# Mutating a nanobody against KhpA

The binder covers a surface of KhpA, an RNA-binding protein from the Terrabacteria group, where helices and a glycine-rich loop lie beside the edge of a beta sheet. The binder is a nanobody, with three variable loops (CDR1 to CDR3) on a framework.

Target sequence: MEQLISYIVKSLVDNPEKVEITTENESEKVVIVRVVVDPSDLGKVIGKGGKIANSIRTIIKSASAKSGRRFIVKISE

Starting binder: QVQLQQSGGGLVQAGGSLRLSCAASGRTSSTYSIGWFRQAPGKEREFVGGIFGSSGTTTYADSVRGRFTISRDDAKATVYLQMNSLKPEDTAVYYCATGSENYFIISDEEADIWGQGTQVTVSS

Predicted complex (target, then binder):
């Protein structure tokens, strides 16, 4: 999961070397994924009206459907 | 413990304007990310717009872009939603929301703390 998110986010930004991705198990069923990007790249990852960020969440939901776990993506600068 | 207090709603004629306020109390950090959501009767809650991080980057749903503006007053720990050129389809309960950490609030899954909701009614 972490590698998938890393690949997607790094393809969207101008500063892929500044992308930091960490995961944390909040429970057996909930995983927090923290994505930190350069401030100049923030708009590229979020997208107009949050559309790109929501597409990322949809991809993650699809990719994790069999795990029975919910992934919550938190994007920051 | 952070609490969000909303105000400024009401009844307005189409084409009118309203400003909603979302005041934070008990804030112990410089958290500046607020998401605005709305829910019309019988519909799912939808993202309206947000203001993010110390930079104050904003984004807006297509349905409100160009009509709604989000601003922040750090001294009052308050975020505003200025709604101009209101339409009957903007009628909804409006909510502000934030997280326990400084991250972007774009979906309701990300939000930890919600305001109580403010009714906005736009008559034709």
């Amino acid at each position: 999961m972490e590698q998938l998110i890393s690949y997607i986010v790094k393809s969207l930004v101008d500063n892929p070397e500044k992308v930091e991705i960490t995961t944390e198990n909040e429970s057996e069923k909930v995983v927090i994924v923290r994505v930190v990007v350069d401030p100049s790249d923030l708009g590229k990852v979020i997208g107009k009206g949050g559309k790109i960020a929501n597409s990322i969440r949809t991809i993650i939901k699809s990719a994790s459907a069999k795990s029975g776990r919910r992934f919550i993506v938190k994007i920051s600068e | 413990q952070v609490q969000l207090q909303q105000s400024g709603g009401g009844l307005v004629q189409a084409g009118g304007s309203l400003r909603l306020s979302c005041a934070a109390s008990g804030r112990t950090s410089s958290t500046y990310s607020i998401g605005w959501f709305r829910q019309a009767p019988g519909k799912e809650r939808e993202f309206v717009g947000g203001i993010f991080g110390s930079s104050g980057t904003t984004t807006y749903a297509d349905s409100v872009r160009g009509r709604f503006t989000i601003s922040r007053d750090d001294a009052k720990a308050t975020v505003y939603l200025q709604m101009n050129s209101l339409k009957p389809e903007d009628t909804a309960v409006y909510y502000c929301a934030t997280g326990s950490e400084n991250y972007f609030i774009i979906s309701d899954e990300e939000a930890d703390i919600w305001g109580q909701g403010t009714q906005v009614t736009v008559s034709s």

Numbering runs sequentially along each chain and follows no antibody scheme. All structures and effects here are computed, not measured. Each mutant is made from, and compared with, the baseline, meaning the best design so far.

## N to L at position 102, S to F at position 107

Within the binder, these changes greatly decrease predicted affinity. Position 102 only grazes target S76 either way. F107 presses against target N54 and R57, which serine merely brushes, but binder F47 and Y60 lose their hold on target G49. The bulky ring may shift the binder off that loop.

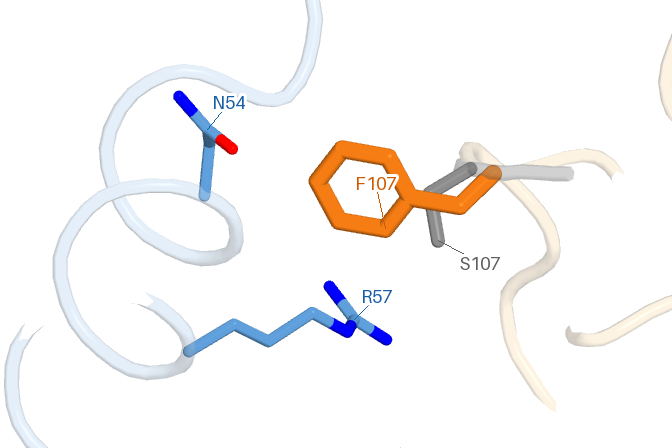
S to F at position 107 beside target N54 and R57, with the old side chain gray, the new one orange and target residues blue. These views use one predicted model apiece and draw its polar contacts as dashes; only those that persist from model to model count as bonds in the text.

## T to G at position 59, S to N at position 107

In silico, this mutant's affinity declines sharply. In the baseline, T59 hydrogen-bonds to the backbone of target G47 and G49, and glycine has no side chain to do that. The mutant cannot be placed reliably on the target, so this explanation remains an inference.

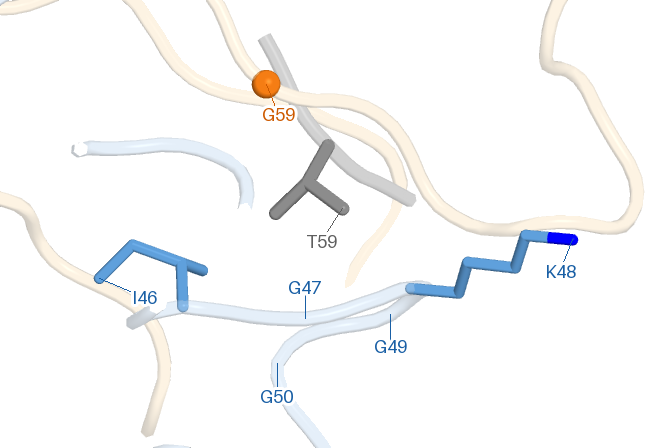
T to G at position 59, with target residues I46 through G50.

## F to L at position 52, S to G at position 55

This mutant's predicted binding is weaker than the baseline's. L52 makes closer contact with target E77, but G55 gives up serine's hydrogen bond to it. Binder T59 also loses contacts with target G47 and G49. These losses plausibly outweigh the new packing.

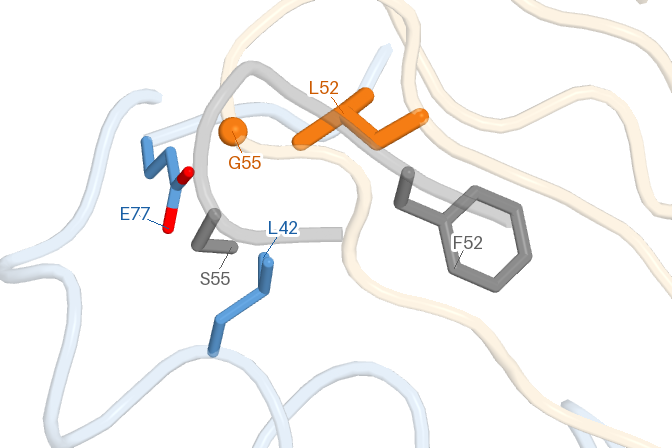
F to L at position 52 and S to G at position 55, with target L42 and E77.

## T to D at position 59, Y to E at position 103

If these mutations are made, the binder is expected to bind worse. D59 hydrogen-bonds to target G49 and G50 instead of G47 and G49. E103 stays against target K74 and adds a salt bridge to R34. Further salt bridges appear elsewhere, so extra charge pairing seems insufficient, even on this basic surface.

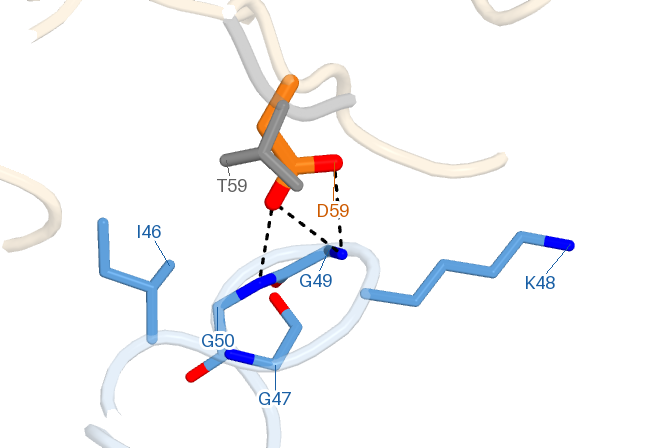
T to D at position 59, with target residues I46 through G50.

## I to V at position 106, S to A at position 107

With these mutations, the computed verdict is essentially no change. V106 rests on target G50 as isoleucine does, and A107 still skims target N54. Trimming these side chains apparently removes little that matters, and the starting design remains the baseline.

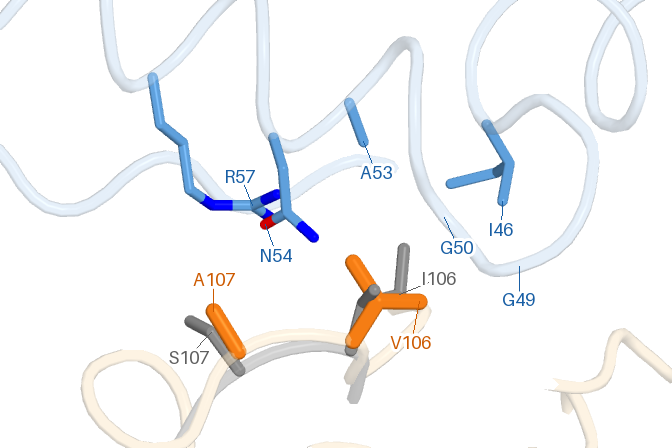
I to V at position 106 and S to A at position 107, with target G50, N54 and R57.

## S to A at position 54, T to D at position 59

These changes decrease the binder's predicted affinity. A54 loses a faint contact with target E77, and D59 again trades the bond to target G47 for one to G50. Both aspartate mutants fare worse, suggesting that this loop prefers threonine's hydroxyl and methyl groups to a carboxylate.

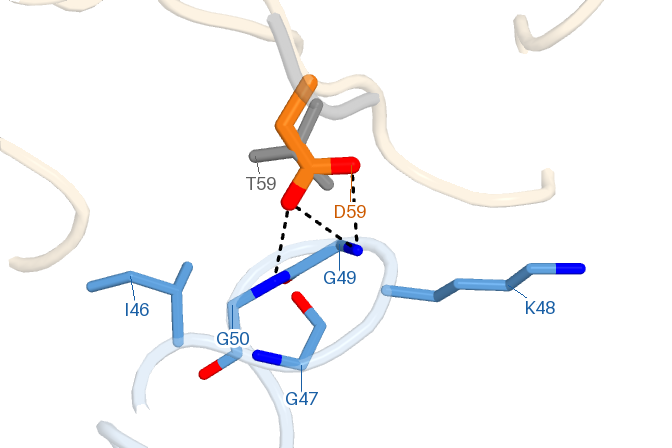
T to D at position 59 near target G47, K48, G49 and G50.

## S to T at position 54, F to V at position 104

Modelled affinity improves over the baseline. Where serine hardly reaches target E77, T54 hydrogen-bonds to it through both backbone and side chain. V104 keeps phenylalanine's contacts with target L42 and I46 and its backbone bond to I75, and now packs against I75 too.

Binder F52 and T59 also settle against target I46, as though the smaller side chain allows a closer fit. Either mutation could be responsible, and both enter the baseline.

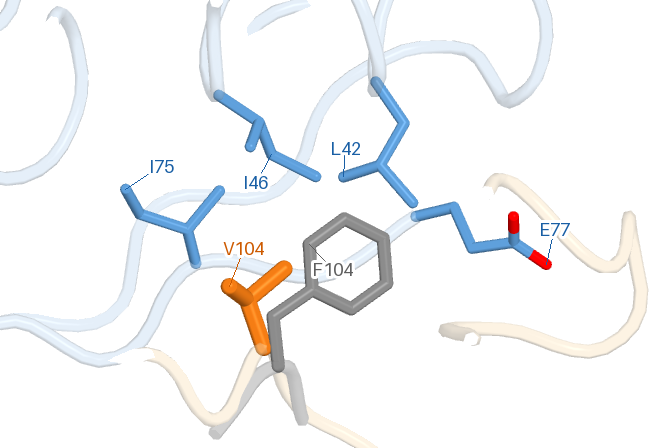
F to V at position 104, with target L42, I46, I75 and E77.

## S to G at position 30, V to A at position 104

Here, computed binding is stronger than the baseline's. Position 30, in CDR1, has no lasting target contact before or after. A104 retains target I46 and the backbone bond to I75, but no longer packs against L42 or I75. The contacts do not explain the gain. Both mutations are carried forward.

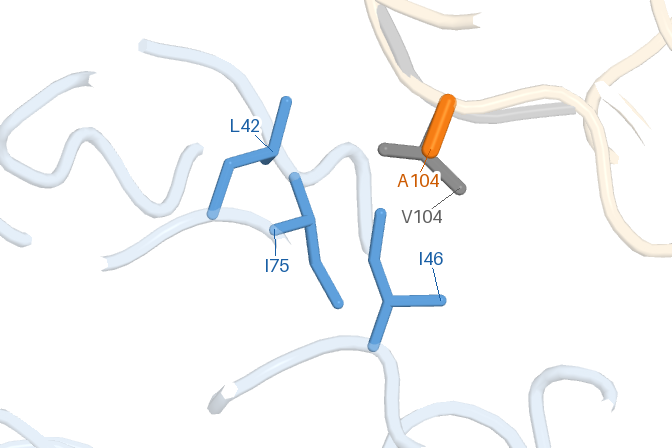
V to A at position 104, with target L42, I46 and I75.

## S to R at position 55, T to V at position 57

With these mutations, the binder is predicted to bind about equally well. R55 exchanges the hydrogen bond to target E77 for packing against P39 and S40, while V57 leaves target L42 and only grazes G43. Gains and losses may cancel, and the baseline stands.

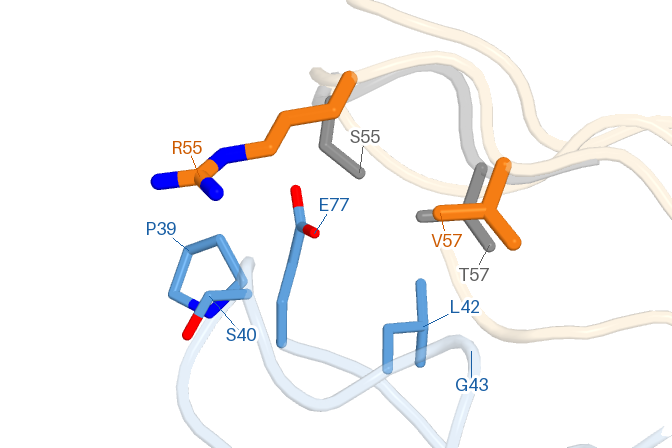
S to R at position 55 and T to V at position 57, with target P39, S40, L42, G43 and E77.

## I to L at position 106, E to D at position 110

If this pair is introduced, the predicted verdict is little change. L106 covers target I46 and G50 as isoleucine does, and the shorter D110 still forms a salt bridge with target R57. Both preserve the existing chemistry, and neither is kept.

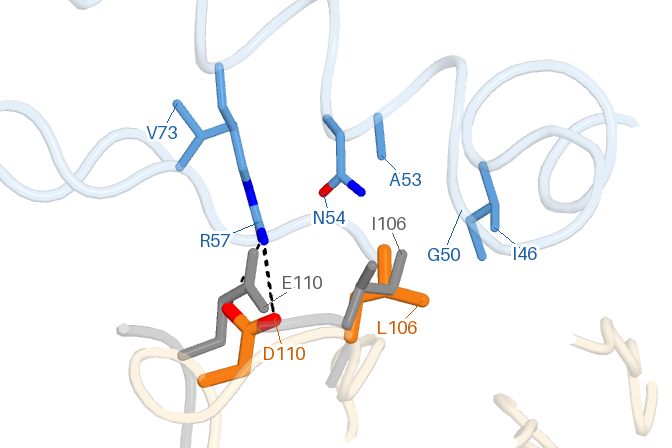
I to L at position 106 and E to D at position 110, with target I46, G50 and R57.

## T to Y at position 57, E to D at position 109

These changes lower the binder's modelled affinity. Y57 lies against target G43 and I46 instead of L42, and D109 turns a marginal contact with target R70 into a salt bridge. The large ring may fit poorly beside the helix, though the contacts give no clear cause.

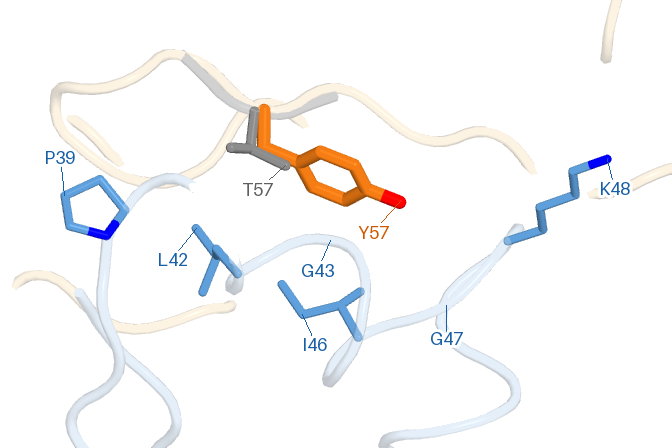
T to Y at position 57, with target L42, G43 and I46.

## F to Y at position 52, I to L at position 106

In silico, affinity declines relative to the baseline. Both positions keep their contact with target I46, and L106 still meets target G50. Since L106 is tolerated alongside D110, suspicion falls on Y52, whose added hydroxyl may be costly near a nonpolar side chain.

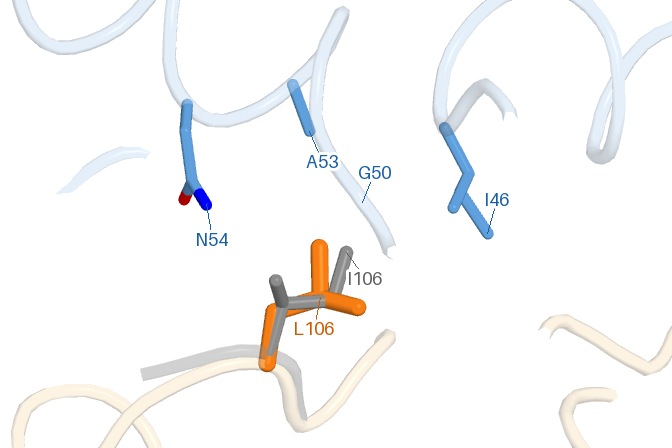
I to L at position 106, with target I46, G50, A53 and N54.

## A to W at position 104, I to V at position 106

This mutant's predicted binding is far weaker than the baseline's. W104 keeps the backbone bond to target I75 and reaches L42, but binder positions 52 and 106 lose target I46. Binder T54 and S55 each lose a hydrogen bond to target E77. As V106 is tolerated earlier, the likelier cause is tryptophan crowding CDR2 out of place.

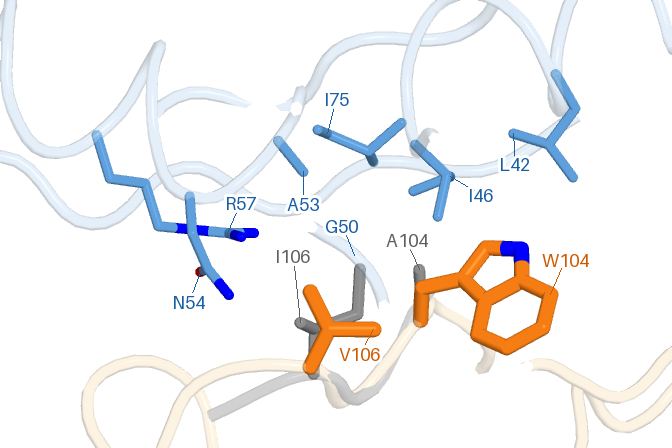
A to W at position 104 and I to V at position 106, with target L42, I46, G50, N54 and I75.

## S to D at position 55, S to L at position 107

If these mutations are made, the binder is expected to bind much worse. D55 loses the hydrogen bond to target E77, plausibly because the two acids repel, and binder T57 leaves target L42. L107 leans on target R57, but, as with phenylalanine, its nonpolar bulk may suit this polar spot badly.

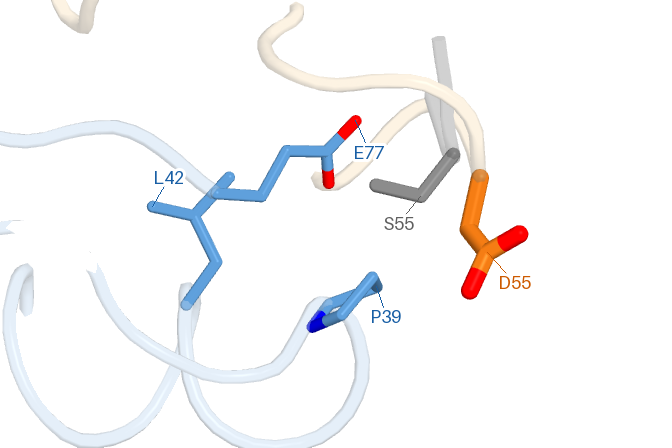
S to D at position 55, with target P39, L42 and E77.

## N to S at position 102, Y to S at position 103

The computed verdict for this pair is severe impairment. S102 still brushes target S76 and S103 still meets target K74, though serine offers much less surface than tyrosine. Binder S55 and T57 lose target E77 and L42 respectively, suggesting that a disturbance in CDR3 spreads to CDR2.

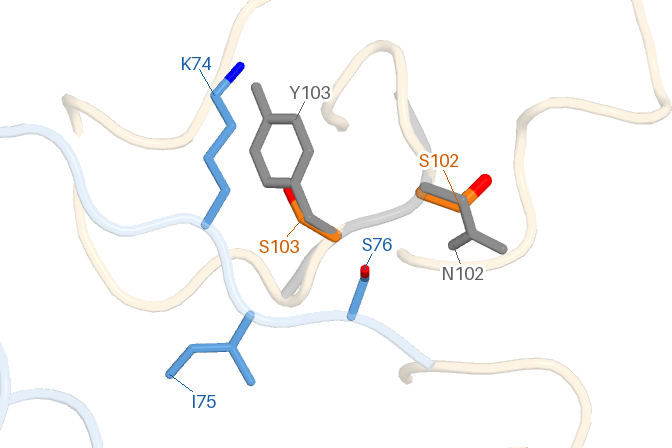
N to S at position 102 and Y to S at position 103, with target K74, I75 and S76.

## I to Y at position 106, S to N at position 107

Modelled affinity is about on par with the baseline. Y106 keeps target I46 and trades G50 for A53, N54, R57 and I75. N107 hydrogen-bonds to target N54, while binder T59 stops packing against target G49. The broader contact brings no clear benefit, and neither mutation is kept. Tolerance of N107 here hints that glycine at position 59 is the culprit in their earlier pairing.

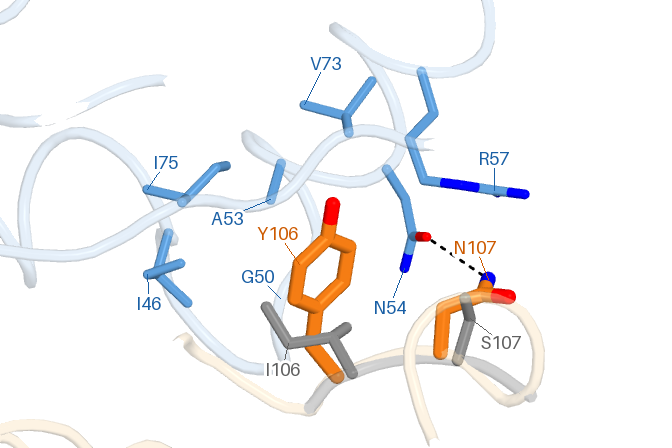
I to Y at position 106 and S to N at position 107, with target I46, A53, N54, R57 and I75.

## What KhpA wants from a binder

The best design carries S to G at position 30, S to T at position 54 and F to A at position 104. It is predicted to bind far better than the start, with a confidently modelled interface.

Final binder: QVQLQQSGGGLVQAGGSLRLSCAASGRTSGTYSIGWFRQAPGKEREFVGGIFGTSGTTTYADSVRGRFTISRDDAKATVYLQMNSLKPEDTAVYYCATGSENYAIISDEEADIWGQGTQVTVSS

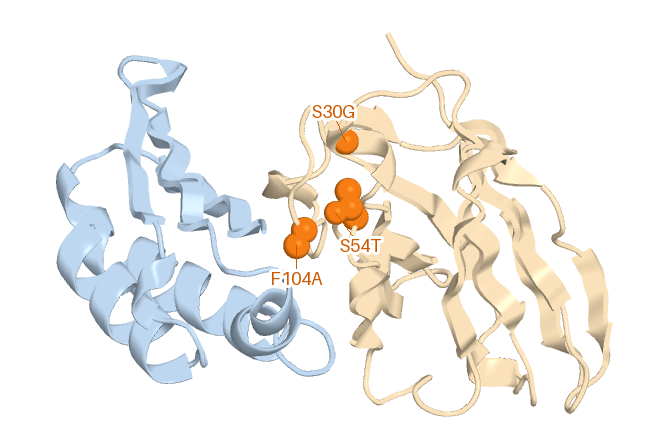
The final complex, with the target pale blue, the binder pale orange and the side chains that differ from the start as orange spheres.

Because the mutations come in pairs, preferences at single positions are inferences. At the sheet edge, the predictions favor a small nonpolar residue at binder position 104, its backbone bonded to target I75. Around it, they favor F52 against target I46, Y103 against target K74 and a hydrophobic residue at binder position 106, where size is flexible.

Among polar contacts, they favor threonine at binder position 59 on the target's glycine-rich loop, supported by framework F47 and Y60, and threonine at position 54 bonded to target E77. The binder's acidic D62, E101 and E110 pair with target K51, R34 and R57 respectively.

The predictions disfavor large rings at binder position 104, glycine or aspartate at 59 and bulky nonpolar residues at 107. More tentatively, they disfavor an acid at 55, tyrosine at 57 and replacing N102. Added packing or salt bridges offer no dependable gain when existing contacts are disturbed.